# Fitting a nanobody to a helical patch on a DUF4248 protein

A helical surface that mixes charged and nonpolar residues poses an awkward chemical problem. A binder has to cover alanines and leucines while leaving the neighbouring glutamates, lysine and arginine either in water or with a polar partner. The site considered here, on a DUF4248 domain-containing protein from Bacteroides, presented such a mixture.

Target sequence: MKKTELALLYMPYASADVARRHLNKCIRRNRELLEALEATGWAFWIHWLTPLQVELIEKYLGEP

Starting nanobody sequence: QVQLQESGGGLVQPGGSLRLSCAASGSTFSNLALGWYRQAPGKQRELVAAISLDGDPTYADSVKGRFTISRDNAKNTVYLQMNSLKPEDTAVYYCTAVDSLSLTLYWGQGTQVTVSS

Backbone model:
């Protein structure tokens, strides 16, 4: 799944760029989520999320 | 719940090598994304390397070309081969696992690596 696609599910009224920046901010403020994502090889500049990374985001931030 | 047991740490001279091992139990190993973090005294934990369910590795810039992460699913073990060690590599190294079923990050107790002349 594209990162911007997931970001727009959380913030559907925003531009892709605004939604992406907001999702990144939520991740930075959740240390447990960030550590779990990093342990899967995640970085803020990725464009594509693995299924595990999507599931982790939804667990910690709630389903969009 | 996943249990992680690290081994292979120790004292080594600069330029030397160590191989860390981490045995995992309590979940199906092929469902785990695995990694290594390190923490020096007074510093935040930092990712060193991670390896996906499919065996694709990721490395911190500071260790690229010197460290190699690998996994052996038959032995339920993840490895970190550390070559060309430097004093700045001195830290406690933690094995980590993300269980794709429980979506939980697990930590080992850590193993000390000391690089000193």
């Amino acid at each position: 799944m594209k990162k911007t696609e997931l970001a727009l599910l959380y913030m559907p009224y925003a531009s892709a760029d605004v939604a992406r920046r907001h999702l990144n901010k939520c991740i930075r403020r959740n240390r447990e989520l960030l550590e779990a994502l990093e342990a899967t090889g995640w970085a803020f500049w990725i464009h594509w999320l693995t299924p595990l990374q999507v599931e982790l985001i939804e667990k910690y931030l709630g389903e969009p | 719940q996943v249990q992680l047991q690290e081994s292979g740490g120790g004292l080594v001279q600069p330029g030397g090598s160590l191989r860390l091992s981490c045995a995992a139990s309590g979940s199906t190993f092929s469902n785990l994304a695995l990694g290594w973090y390190r923490q020096a005294p007074g510093k935040q934990r930092e990712l060193v390397a991670a390896i996906s369910l499919d065996g694709d590795p990721t490395y911190a810039d500071s260790v690229k070309g010197r460290f190699t992460i690998s996994r052996d699913n038959a032995k339920n073990t993840v490895y970190l081969q550390m070559n060309s060690l430097k004093p700045e590599d001195t830290a406690v190294y933690y094995c980590t696992a993300v269980d794709s079923l429980s979506l939980t990050l697990y930590w080992g107790q850590g193993t000390q690596v000391t690089v000193s002349s």

All structures and binding effects described here were computed, and none was measured in an experiment. Residues are numbered sequentially along each chain, without an antibody numbering scheme.

In the starting model, the binder's third complementarity-determining region (CDR3) lay against target residues including A36, L52, L56 and K59. CDR1 and CDR2 met target A39 to G41, and the framework reached target E35 and E38. Each mutant was compared with the parent sequence, meaning the best design up to that point.

## Mutant 1: L103N/L105H

L103N/L105H was predicted to weaken affinity greatly. In CDR3, binder L103 had rested against target E55, L56 and K59, with a backbone hydrogen bond to the lysine, while binder L105 covered target E35 and A36. The mutant had no reliable pose. Losing nonpolar coverage was a plausible cause, though neither edit was isolated.

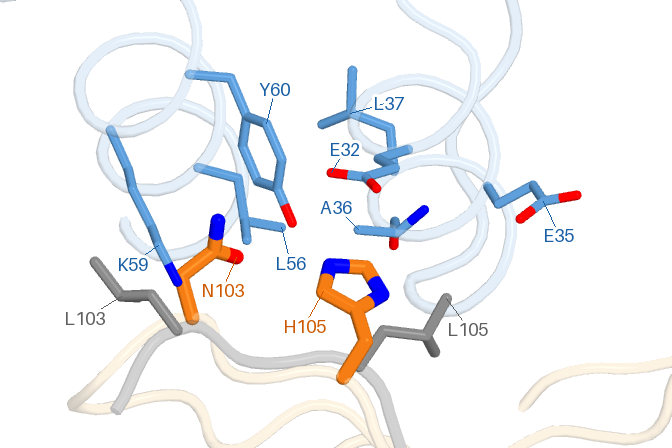
L103N/L105H laid onto the parent pose near target E35, A36, L56 and K59, with old side chains gray, new ones orange and target residues blue. Dashes in these pictures mark polar contacts in a single prediction; some don't hold up in repeat predictions, and the text doesn't count them.

## Mutant 2: S100D/L105T

With S100D/L105T, the binder was expected to bind far less avidly. Its CDR3 residue S100 had touched target L52, and the mutant could not be placed with confidence. Aspartate may have been costly beside that leucine, or threonine too short and polar to replace binder L105 over target E35 and A36.

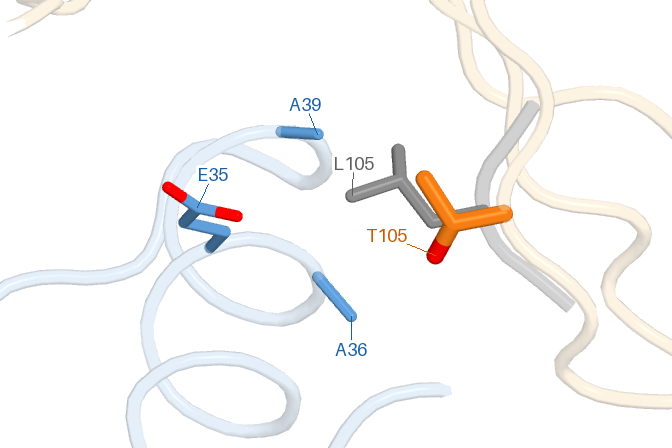
L105T overlaid on the parent pose beside target E35, A36 and A39.

## Mutant 3: L34Y/V98F

Predicted binding after L34Y/V98F was sharply reduced. Binder L34 in CDR1 had only grazed target A39, whereas V98 in CDR3 sat among target A36, T40, L52 and L56. No dependable pose emerged. A phenyl ring may have overfilled the valine's space, although the tyrosine could also have disturbed the nanobody's fold.

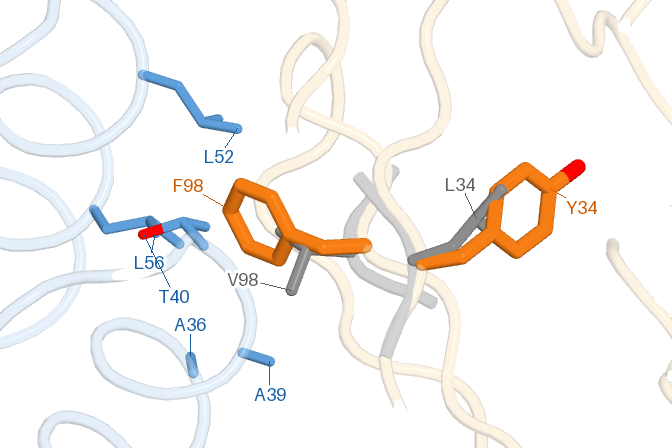
L34Y/V98F superimposed on the parent pose, with target A36, A39, T40, L52 and L56.

## Mutant 4: D54G/T104E

For modelled binding, D54G/T104E was beneficial. Binder T104 in CDR3 had scarcely reached target K59, but the longer, negatively charged glutamate formed a salt bridge with it. Meanwhile, binder S102 lost its backbone hydrogen bond to that lysine. Position 54 in CDR2 had no persistent target contact before or after, so the charge pair was the likelier explanation, though unproven. Both edits entered the parent sequence.

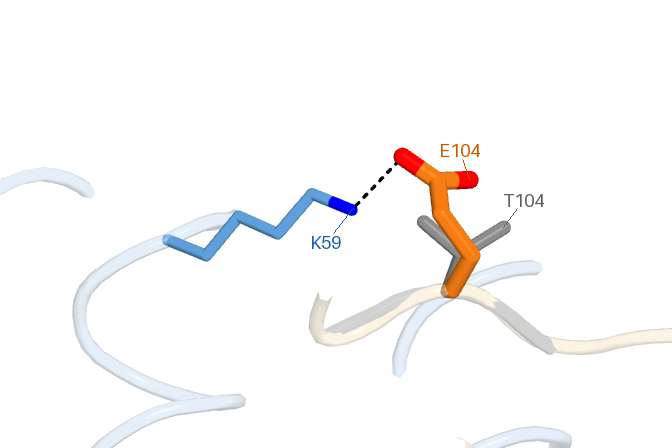
T104E beside target K59.

## Mutant 5: T28D/L53T

T28D/L53T greatly weakened computed affinity. Binder T28 in CDR1 had made no lasting contact, and L53 in CDR2 had only brushed target L52. These sparse contacts did not explain the result, and the mutant gave no trustworthy pose to inspect.

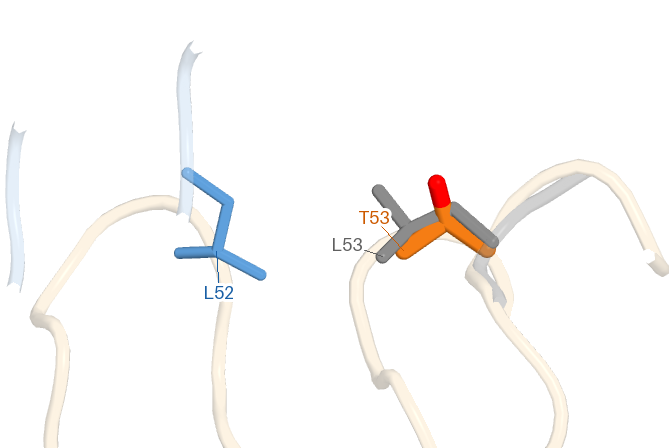
L53T laid onto the parent pose near target L52.

## Mutant 6: T96A

With T96A, the binder was predicted to hold the target more tightly. Binder T96, at the base of CDR3, had made marginal contact with target A39, and alanine kept no steady contact of its own.

The gains appeared in the framework. Binder Y37 exchanged its hydrogen bond to target E38 for one to the backbone of target A39. Binder Q44 settled against target R31, and binder R45 gained a backbone hydrogen bond to the same arginine, although binder V98 lost touch with target L52. The smaller side chain may have let the framework seat itself better. T96A was carried forward.

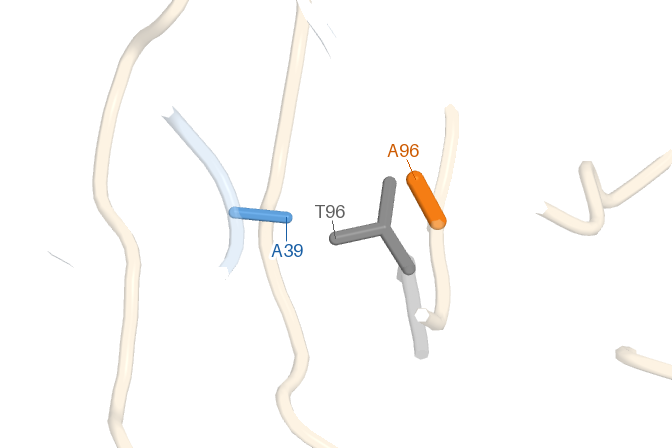
T96A beside target A39.

## Mutant 7: S100F/E104D

Binding after S100F/E104D was much reduced in the prediction, and the pose became uncertain. Binder S100 had contacted target L52, and binder E104 had paired with target K59. Aspartate kept the charge but was one methylene shorter, so it may have lacked the reach. The bulky phenylalanine could equally have been responsible.

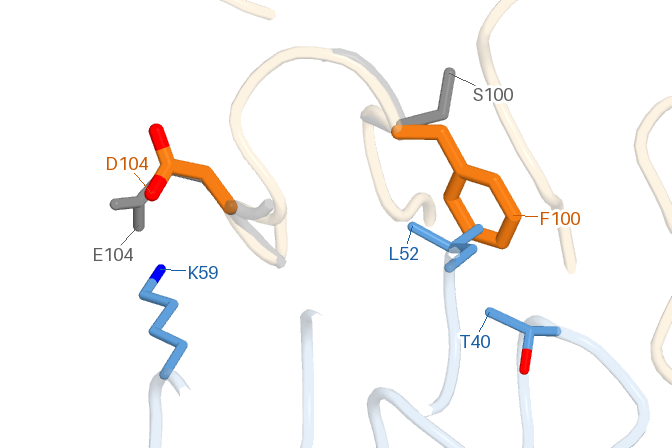
S100F/E104D overlaid on the parent pose, with target T40, L52 and K59.

## Mutant 8: L34A/T58L

For predicted binding, L34A/T58L was very harmful. Binder L34 and the CDR2 residue T58 had only skimmed target A39 and G41, respectively, so contacts offered little explanation, and no convincing complex resulted. The side chain at position 34 usually points into a nanobody's core, where alanine might have left a cavity.

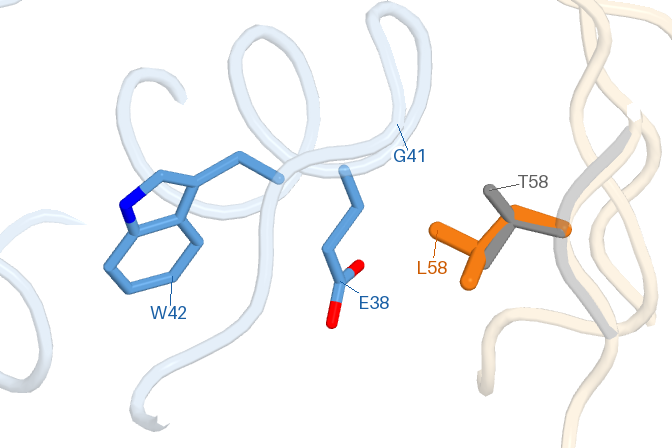
T58L superimposed on the parent pose near target E38, G41 and W42.

## Mutant 9: S102I/L103F

S102I/L103F was computed to weaken affinity severely. Binder position 102 remained at the fringe of target K59. Binder F103 kept the backbone hydrogen bond to that lysine and the contact with target E55, but leaned on target L52 instead of L56. Binder Q44 also lost contact with target R31. The ring may have fitted poorly and shifted the binder, though its effect was not separated from the isoleucine's.

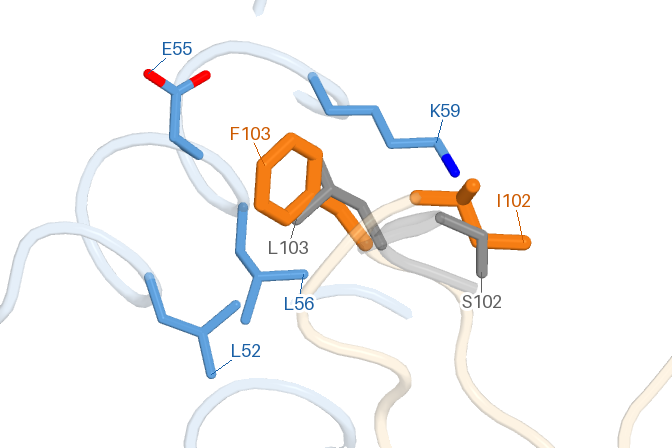
S102I/L103F with target L52, E55, L56 and K59.

## Mutant 10: L34W/V98P

With L34W/V98P, the binder was expected to bind much more weakly, and its placement was unresolved. Binder V98 had nestled against target A36, T40 and L56, while L34 hardly met target A39. Proline removed a backbone hydrogen-bond donor and may have distorted CDR3, and tryptophan may have strained the fold.

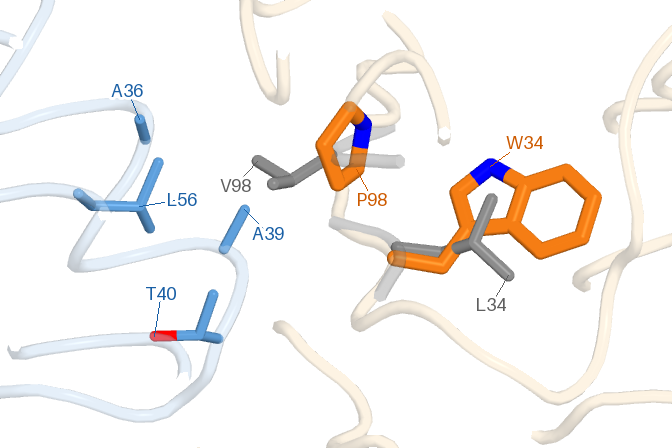
L34W/V98P laid onto the parent pose, with target A36, A39, T40 and L56.

## Mutant 11: A50W/V98M

Modelled binding after A50W/V98M fell steeply. Binder A50 in CDR2 had lain against target A39, and binder V98 against target A36, T40 and L56. Small side chains allow two backbones to approach closely, so either enlargement could have held the proteins apart. Without a credible pose, that remained an inference.

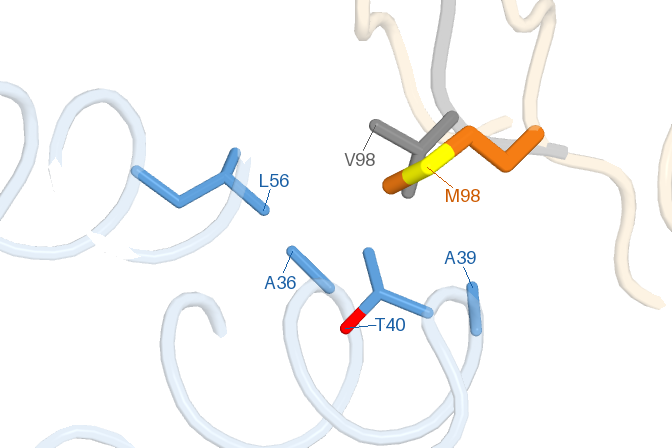
V98M among target A36, A39, T40 and L56.

## Mutant 12: S100R/L103V

For computed binding, S100R/L103V was favorable. Binder R100 kept the contact with target L52, and binder V103 preserved both the packing against target E55 and L56 and the backbone hydrogen bond to target K59. Binder V98 regained target L52 but lost T40, while binder L105 lost target E35.

The compact valine may have let CDR3 resettle, and arginine's positive charge may have suited a glutamate-rich site, although no new salt bridge appeared. Neither edit could be credited alone, and both joined the parent sequence.

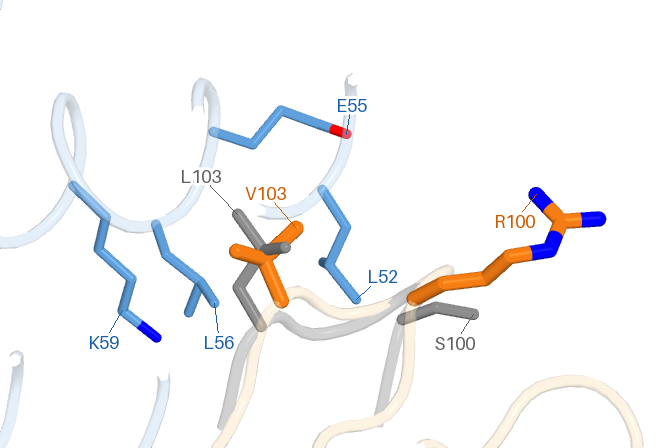
S100R/L103V with target L52, E55, L56 and K59.

## Mutant 13: I51Y/V103A

I51Y/V103A lowered predicted affinity by a wide margin. Binder position 51 in CDR2 still only grazed target A39, and A103 retained valine's contacts with target E55, L56 and K59. The unchanged partners did not explain the loss. Alanine may have buried too little surface, or tyrosine may have upset the binder's internal packing.

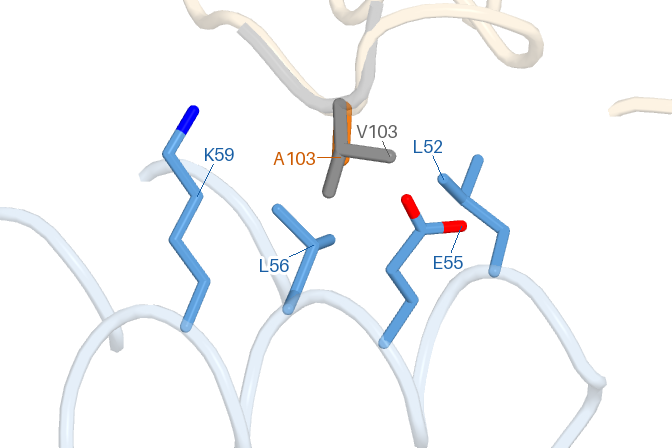
V103A beside target L52, E55, L56 and K59.

## Mutant 14: L105K

With L105K, the binder was predicted to bind far less avidly. Binder L105 had covered target A36, and the lysine variant found no reliable pose. Nearby target glutamates might seem to invite a positive charge, but this single edit suggested that nonpolar contact with the alanine mattered more. Removing water from a charged group is costly unless a partner is well placed.

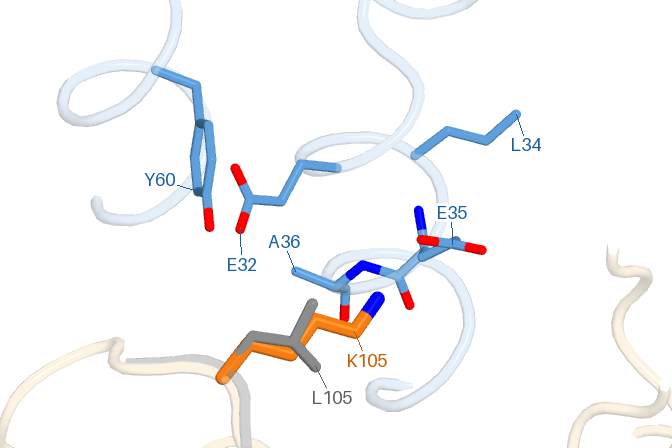
L105K overlaid on the parent pose near target E32, E35, A36 and Y60.

## Mutant 15: R100Y/L105K

Expected binding after R100Y/L105K was greatly reduced, with no secure placement. The replaced binder residues had contacted target L52 and A36, respectively. Because L105K had already caused a large predicted loss by itself, this pair said little about tyrosine at position 100.

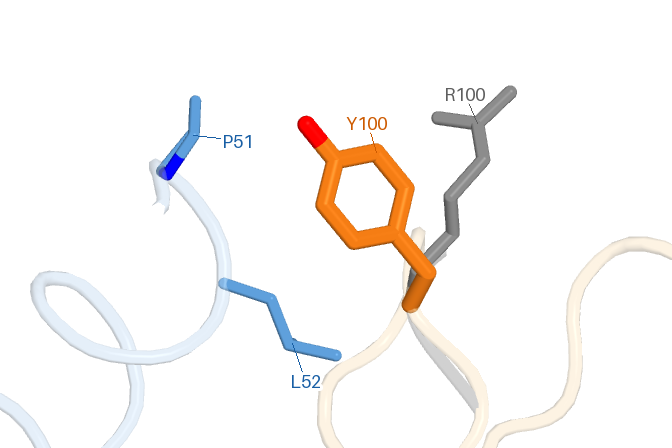
R100Y superimposed on the parent pose beside target P51 and L52.

## Mutant 16: A50V/L53N

For modelled binding, A50V/L53N was strongly detrimental. Binder V50 still rested on target A39, while N53 gave up the leucine's faint contact with target L52. Binder V98 and L105 even regained target T40 and E35, respectively, so added contacts did not guarantee a better design. Crowding by valine was possible, but the contacts gave no clear cause.

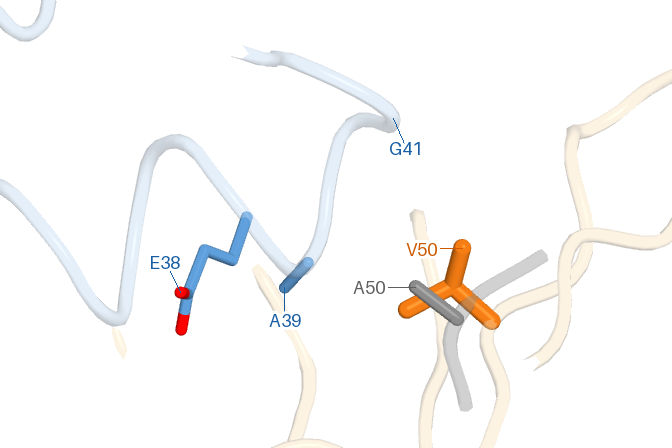
A50V with target E38, A39 and G41.

## Mutant 17: T58I/R100S

T58I/R100S was predicted to weaken affinity substantially, and its pose was doubtful. Binder T58 had lightly touched target G41, and binder R100 had lain against target L52. Serine had been compatible with a defined pose in earlier parent sequences, which cast suspicion on the isoleucine, although losing arginine could also have mattered.

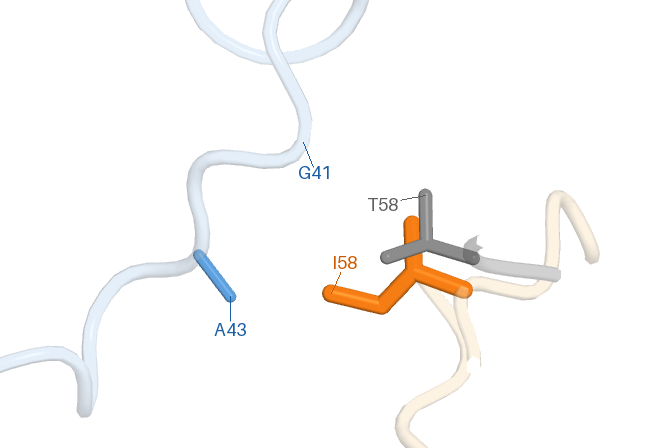
T58I near target G41 and A43.

## Mutant 18: A33M/V103M

With A33M/V103M, the binder was expected to hold the target far more loosely. Binder A33 in CDR1 had met target T40, and binder V103 had engaged target E55, L56 and K59. The mutant could not be positioned reliably, perhaps because a long, flexible methionine needed more room than one or both positions offered.

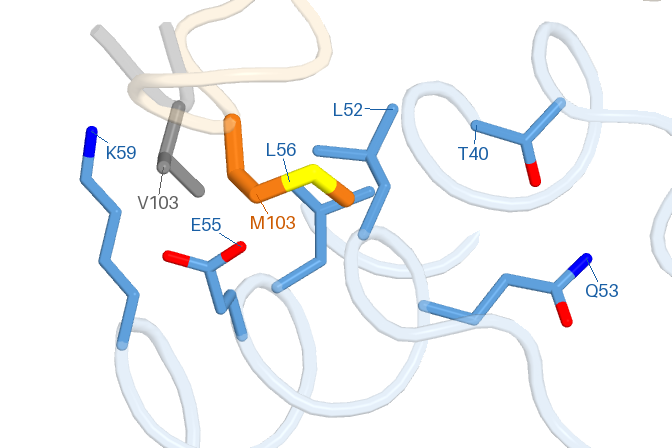
V103M laid onto the parent pose, with target L52, E55, L56 and K59.

## The design carrying D54G/T96A/S100R/L103V/T104E

Mutant 12 was the best design overall and was predicted to bind far better than the starting nanobody. It combined its own edits with those inherited from mutants 4 and 6.

Final sequence: QVQLQESGGGLVQPGGSLRLSCAASGSTFSNLALGWYRQAPGKQRELVAAISLGGDPTYADSVKGRFTISRDNAKNTVYLQMNSLKPEDTAVYYCAAVDRLSVELYWGQGTQVTVSS

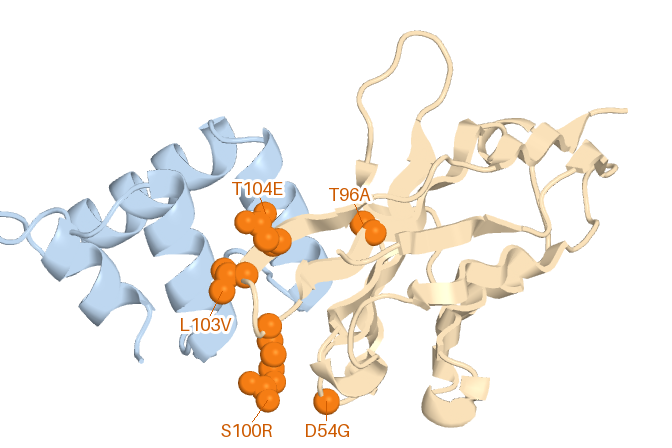
The whole final complex, with the target pale blue, the binder pale orange and the side chains that differ from the start as orange spheres.

## What this target wants from a binder

The predictions favored an aliphatic CDR3 surface. Binder V98 lay against target A36, L52 and L56, binder V103 against target E55 and L56, and binder L105 over target A36. The small binder residues A33 and A50 extended this surface to target T40 and A39. Alanine was also preferred to threonine at binder position 96, the only improvement traced to a single edit.

Around that patch, the favored design supplied polar partners. Target K59 received a salt bridge from binder E104 and a backbone hydrogen bond from binder V103, while binder R100 was accommodated beside target L52. In the framework, Y37 hydrogen-bonded to the backbone of target E35 and A39, Q44 and R45 engaged target R31, R45 formed a salt bridge with target E35, and W107 rested against that glutamate.

The predictions argued most directly against lysine at binder position 105. They also disfavored mutants with larger side chains at binder positions 33, 50, 58 or 98, with replacements for L34, or with polar residues at 53, 103 or 105. Those warnings came from paired edits and were less certain for any one position. Overall, the models favored a close fit of modest nonpolar side chains, bordered by charged residues long enough to reach their partners.